The surface this nanobody covers on its target, a CRISPR-associated protein from an Ignavibacteriota bacterium, is a helical stretch and an adjoining strand, bordered by loops. Every structure here is predicted and every binding outcome is inferred from those predictions, with nothing measured.

Target sequence: MLINISNNHSSSWQTNQLEMAINKYESIVDFDFPRIDPILSEDEINEISEDYYIKIIPYFSNADRFNAVHLMAEPTFTFCLVSKLLKKGIEVISSTTKGEIKNTKEEGEIEFVKFRKYSNF

Starting nanobody: QVQLQESGGGLVQAGGSLRLSCVASGRSIGDNFSVWFRQAPGKERKFVAAIQGERTFSAESVKGRFTISRDNAKNTVHLQMNSLKPEDTAVYYCHSLNEPTPAKYWGKGTQVTVSS

Backbone model:
Amino acid sequence: MLINISNNHSSSWQTNQLEMAINKYESIVDFDFPRIDPILSEDEINEISEDYYIKIIPYFSNADRFNAVHLMAEPTFTFCLVSKLLKKGIEVISSTTKGEIKNTKEEGEIEFVKFRKYSNF
Amino acid sequence: QVQLQESGGGLVQAGGSLRLSCVASGRSIGDNFSVWFRQAPGKERKFVAAIQGERTFSAESVKGRFTISRDNAKNTVHLQMNSLKPEDTAVYYCHSLNEPTPAKYWGKGTQVTVSS
């Protein structure tokens, strides 16, 4: 199972990104994208991340082959939620892309490259 | 509780066609994410085609040959397989979500055998 927490709903993903995700994780669920108000405190960020964490856990089964959270959101929320997930042994990934800020028609063709893990080295 | 049952498999000659069905019993699966996988002998289970809402997509290896569709009135997902090749020989599995619950369901599979 892959849980997607990003500003791109999985229905909008490129075919290669979807195929890679489904081959490994078998299914995808999209969570509501967190809107992080700039005025929120660190404690409020922790509360929001805890609410997401509690919602995530029931989706993952010991019978599932691979489970992960695809997380691309506001940096302070992301760090807080990644820290909670990794502490529980839950894999967290991001997407890498190739594409540039271009002044050509091709600037709208950002290509998915791979998933990359959030790691504590 | 949902149960998934695949049907429509069998033996077919290369270039032939088959239509697989996955019927959900119990709760309706509606517009939930549904996927066909296949597993050849001694191989890992691989993605074939998926449907989510109105969007369909398929693995590159079956693009233009296989089409996933949904019949909500019958609580059924279909896989239309055309121009079958010996490489398509596998057990085909149906997989569906049941949102808003975290529950996930698998069928028991249906055998497709393509002879040359």

Numbering is sequential along each chain, with no antibody scheme. At the start, the binder's CDR2 meets target S10 to I22, its framework covers I22 and E26, and its CDR3 reaches M1, S27 and Y59. Each mutant is built on and compared with the current lead, initially this starting nanobody.

We begin with E99S, replacing a CDR3 glutamate that only grazes target V29. The variant is predicted to bind worse. Serine finds no steady partner, and binder H95 loses its hydrogen bond to target S27, though these small changes explain little.

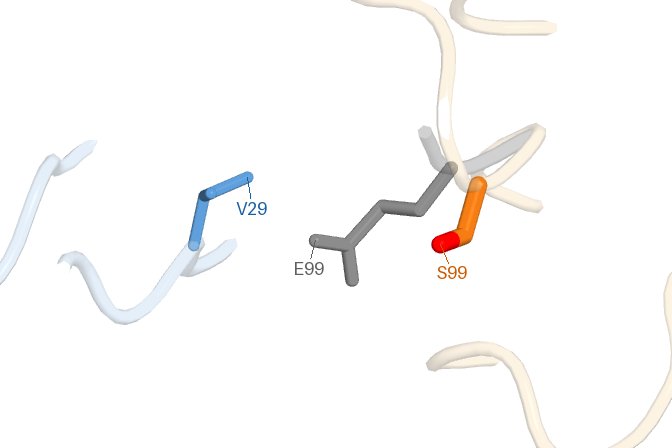
E99S near target V29, with the old side chain gray, the new one orange and target residues blue. Only one of the repeated predictions is pictured each time, with dashes for its possible hydrogen bonds; the discussion ignores those that don't recur across predictions.

E99S/P100K also replaces the next residue, a proline that brushes target Y59. According to the prediction, it binds worse than the current lead. Lysine adds no firm contact, and binder K104 loses its hydrogen bond to the target's Y59 backbone.

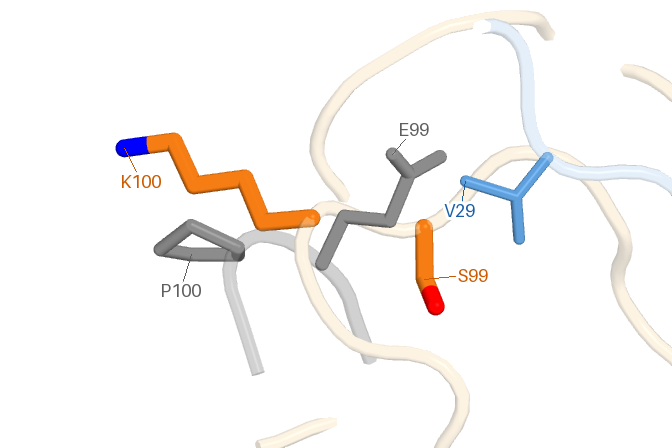
E99S/P100K, with target V29.

H95D/L97R changes two CDR3 residues that meet target S27, the histidine by a hydrogen bond and the leucine by packing. In silico, the pair should lower affinity. The pose shifts, D95 makes only faint contacts, and R97 lies against target Y59. Charges may suit this spot poorly, though either replacement could be responsible.

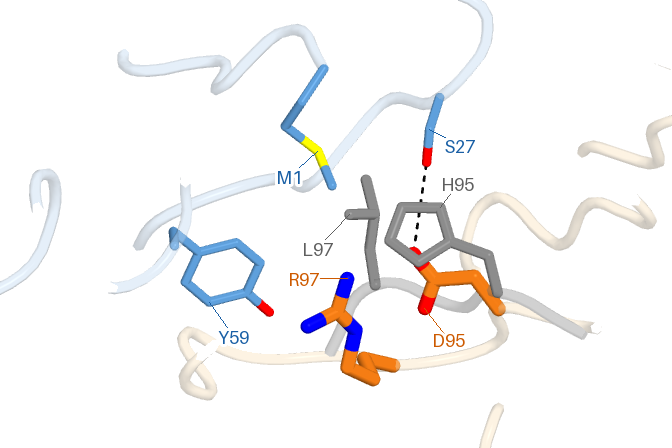
H95D/L97R with target M1, S27 and Y59, the old binder laid onto the new pose.

A50W/P102L enlarges a CDR2 alanine that skims target I22 and swaps a CDR3 proline resting on target P58 and Y59. The variant is expected to bind far worse. L102 keeps the proline's partners and W50 reaches target L18 and I22, but binder F57 loses I22 and binder E44 loses its salt bridge to target R65. The tryptophan may be crowding its neighbors.

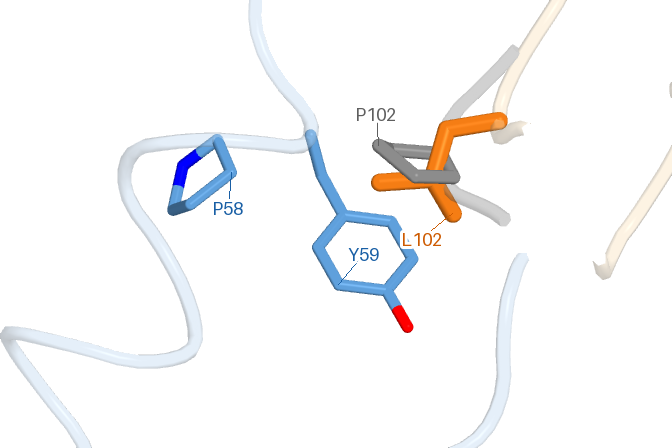
P102L, with target P58 and Y59.

L97F puts an aromatic ring in place of the leucine on target S27. The prediction has it binding about as well as the current lead. The ring adds target I28, but losses elsewhere, including binder P102's contact with target P58, may cancel the gain.

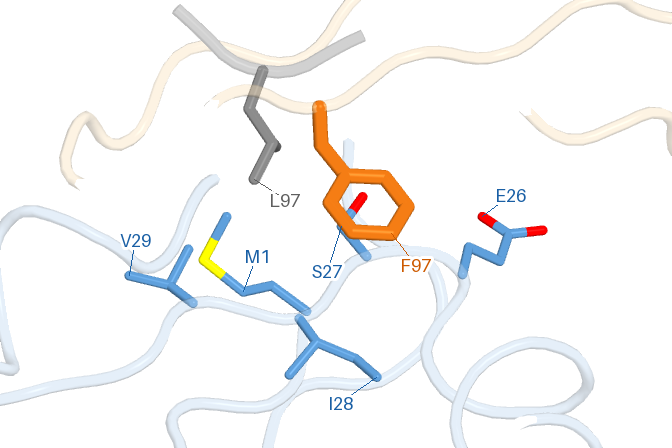
L97F, with target S27, I28 and V29.

F57W/L97F combines that replacement with one in CDR2, where F57 lies on target L18 and I22. In silico, this should raise affinity, and the mutant becomes the current lead. The pose shifts, and F97 covers target I22, S27 and I28. W57 spans target S11, T15 and L18 and hydrogen-bonds to the W13 backbone, which phenylalanine's ring cannot do. Since L97F alone changed little, tryptophan probably drives the gain, perhaps with help from F97.

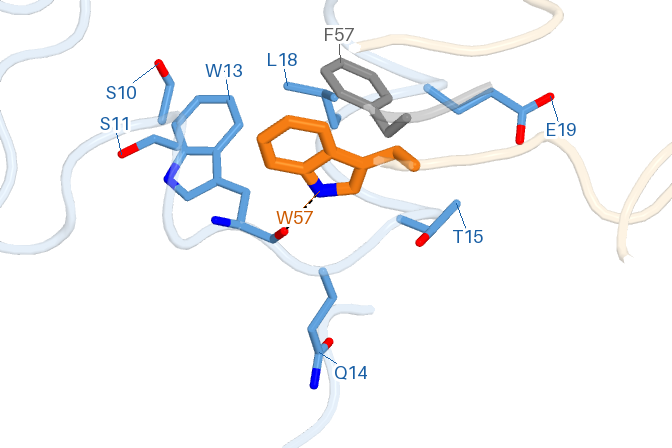
F57W, with target S11, W13, T15 and L18.

F33I/A50L replaces the CDR1 ring now resting on target S10, S11 and L18, and the alanine at the edge of L18. The variant is predicted to bind worse. L50 meets L18, but I33 makes only weak contact, and binder W57 loses target S11 and its hydrogen bond to W13. The missing ring or the extra bulk at 50 may unsettle this cluster.

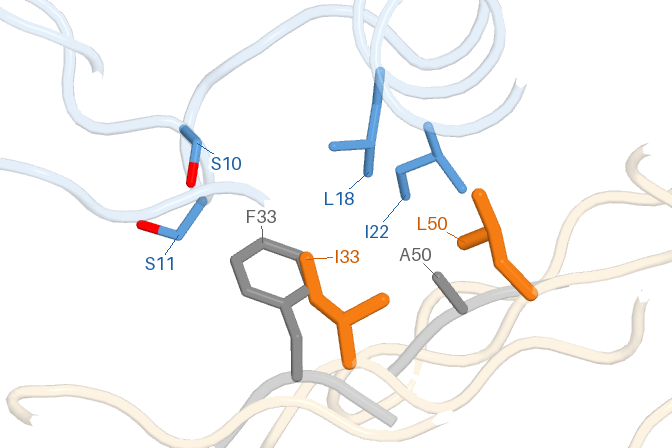
F33I/A50L, with target S10, S11, L18 and I22.

W57K/S58G removes the new tryptophan from target S11, W13, T15 and L18, along with a serine that grazes T15. According to the prediction, binding is far worse. Lysine keeps the hydrogen bond and still reaches T15 and L18, but loses S11. A thin chain probably cannot stand in for a broad ring, although glycine may also loosen the backbone.

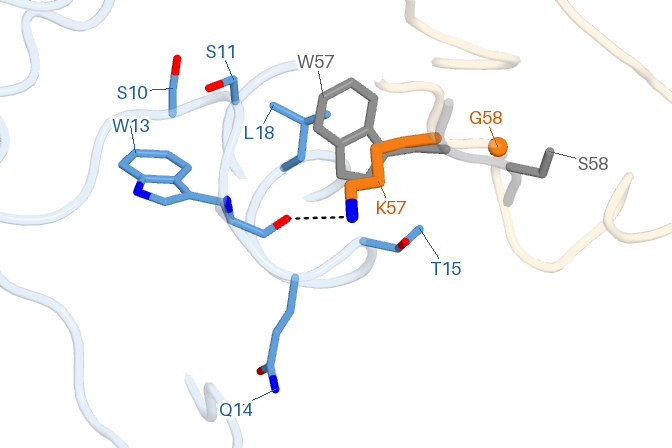
W57K/S58G, with target S11, W13, T15 and L18.

V35E replaces a CDR1 valine that sits against target I22. In silico, it should lower affinity sharply. The complex can no longer be modelled with confidence, so new contacts cannot be read. Burying a charge against a hydrophobic side chain is the likely cost.

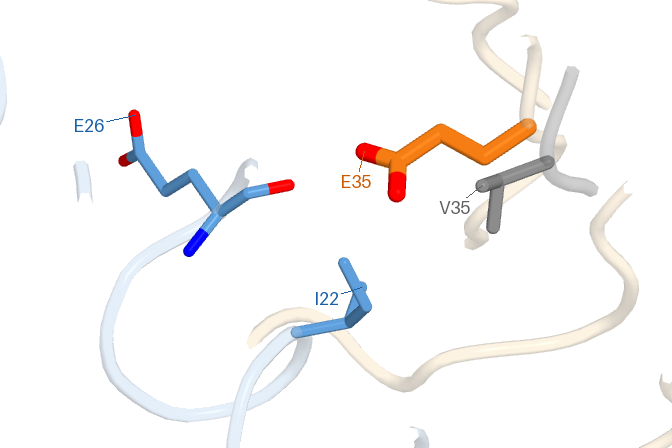
V35E, with target I22 and E26.

S58F enlarges the CDR2 serine on the fringe of target T15. The variant is predicted to bind about equally. The ring hardly reaches T15 either, suggesting that this position lies outside the working interface.

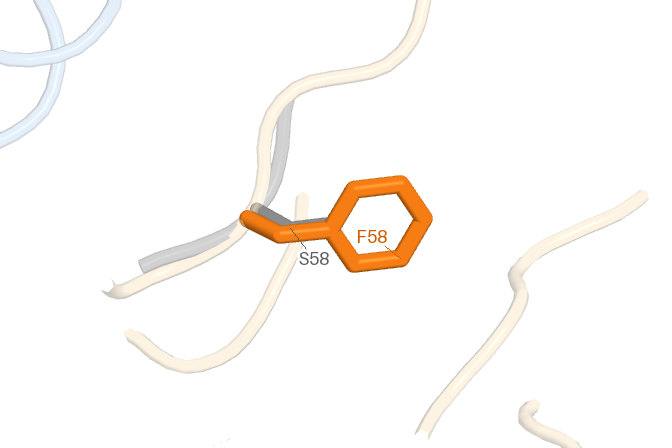
S58F, with no target residue close enough to be drawn.

P102A replaces the proline lying on target Y59. By the prediction, it binds no differently from the current lead. Alanine keeps Y59 and adds target M1, so the proline ring seems dispensable.

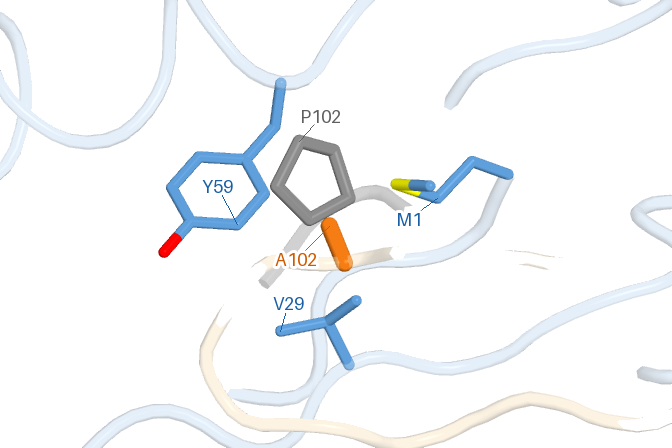
P102A, with target M1, V29 and Y59.

F97Y/P102F adds a hydroxyl to the ring on target I22, S27 and I28, and swaps that same proline for phenylalanine. In silico, affinity should stay about the same. Y97 keeps S27 but otherwise turns to target M1, V29 and Y59, while F102 meets P58 and Y59. The mutant appears to trade one set of contacts for another.

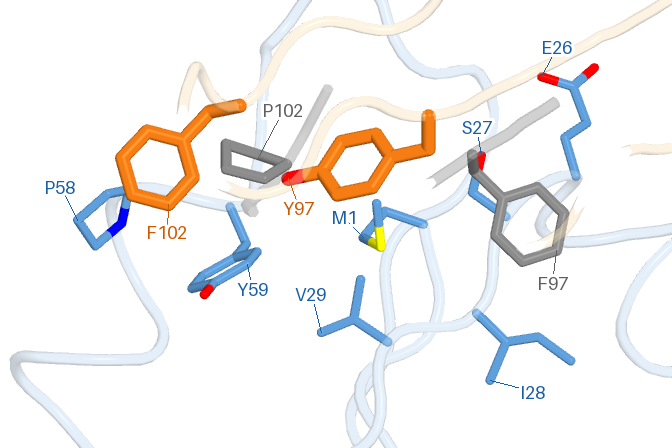
F97Y/P102F, with target M1, S27, V29, P58 and Y59.

E99S returns on the current lead, where the glutamate hydrogen-bonds to target H9 and sits close to the acidic target D30. The variant is predicted to bind better and becomes the current lead. Serine hydrogen-bonds to both the side chain and backbone of D30, likely turning repulsion into attraction. The starting pose showed no such repulsion to relieve, a good reason to retest replacements after a pose shifts.

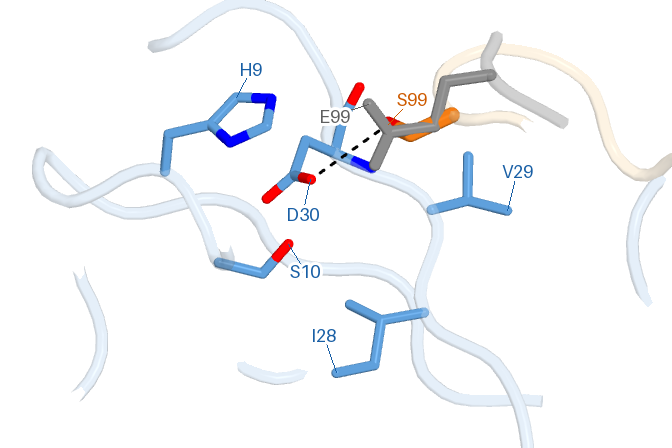
E99S, with target H9 and D30.

S99R/T101I replaces that serine at target D30 and a CDR3 threonine that brushes target V29 and Y59. According to the prediction, it binds worse than the current lead. R99 forms a salt bridge and a backbone hydrogen bond with D30, while I101 has no steady partner. The contacts do not explain the loss, but a new salt bridge is clearly no guarantee.

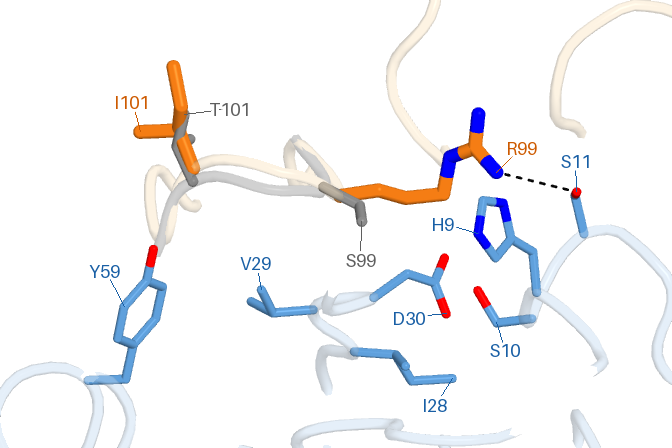
S99R/T101I, with target V29, D30 and Y59.

P100K/P102G removes both CDR3 prolines, the first joined to target Y59 by a backbone hydrogen bond and the second resting against it. In silico, the pair should raise affinity, and it is carried forward. Both new residues touch the target only lightly, but binder S99 now bonds backbone to backbone with target D30. A more flexible loop may settle better along the strand, though neither replacement can be credited alone.

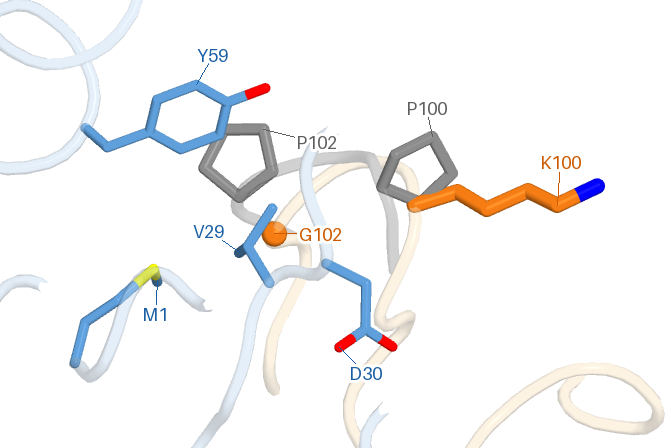
P100K/P102G, with target M1, V29, D30 and Y59.

F33Y/K100A adds a hydroxyl to the ring on target S10, S11 and L18, and trims the lysine that skims V29 and Y59. The variant is expected to bind about equally. Y33 hydrogen-bonds to S10 and the S11 backbone but gives up L18, perhaps an even exchange. A100 makes the same light contacts, so the lysine's charge looks unimportant.

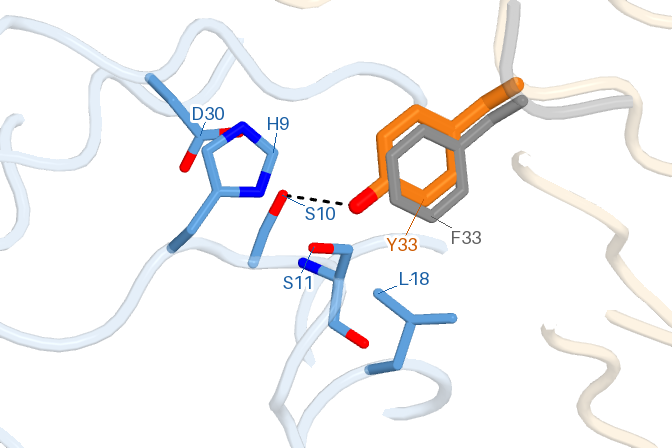
F33Y, with target S10, S11 and L18.

R55W replaces a CDR2 arginine that hydrogen-bonds to the backbone of target S11, S12 and W13. The prediction has it binding no differently from the current lead. Tryptophan merely grazes S11, which suggests that those bonds were worth little, perhaps because water can satisfy the same groups.

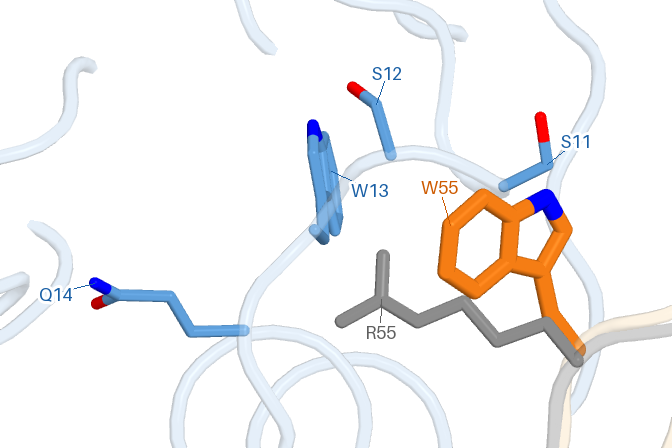
R55W, with target S11, S12 and W13.

The best design overall carries F57W/L97F/E99S/P100K/P102G. Its modelled interface is confident, and it is predicted to bind far better than the starting nanobody.

Final nanobody: QVQLQESGGGLVQAGGSLRLSCVASGRSIGDNFSVWFRQAPGKERKFVAAIQGERTWSAESVKGRFTISRDNAKNTVHLQMNSLKPEDTAVYYCHSFNSKTGAKYWGKGTQVTVSS

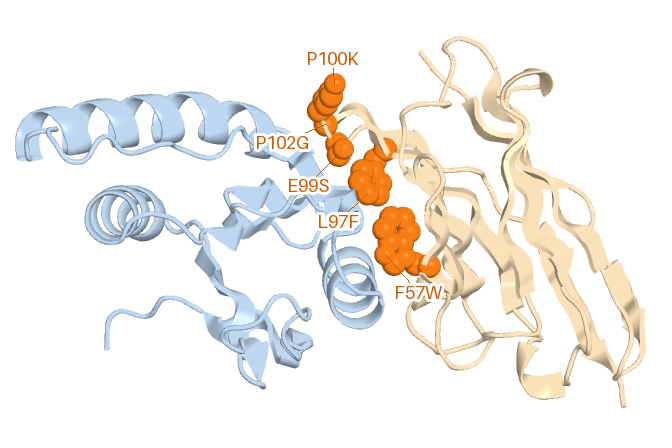
The final complex, with the target pale blue, the binder pale orange and the side chains that differ from the start as orange spheres.

For this target, the predictions favor hydrophobic cover over L18 and I22. On the binder, that means tryptophan at 57, an aromatic ring at 33, valine at 35 and, alongside W57, an aromatic ring at 97. Binder F37 and F47 complete the cover on I22, while E44 and K104 pair with target R65 and D64, though none of these was varied. Near target D30, the predictions favor a small hydrogen-bonding residue at 99, followed by a loop without its prolines. Binder positions 55 and 58 appear tolerant. Avoid a charge at 35 and, in the final pose, an acid at 99. Be wary too of bulk at 50, lysine at 57 and charges at 95 and 97, although each of these lowered predicted affinity only as part of a pair.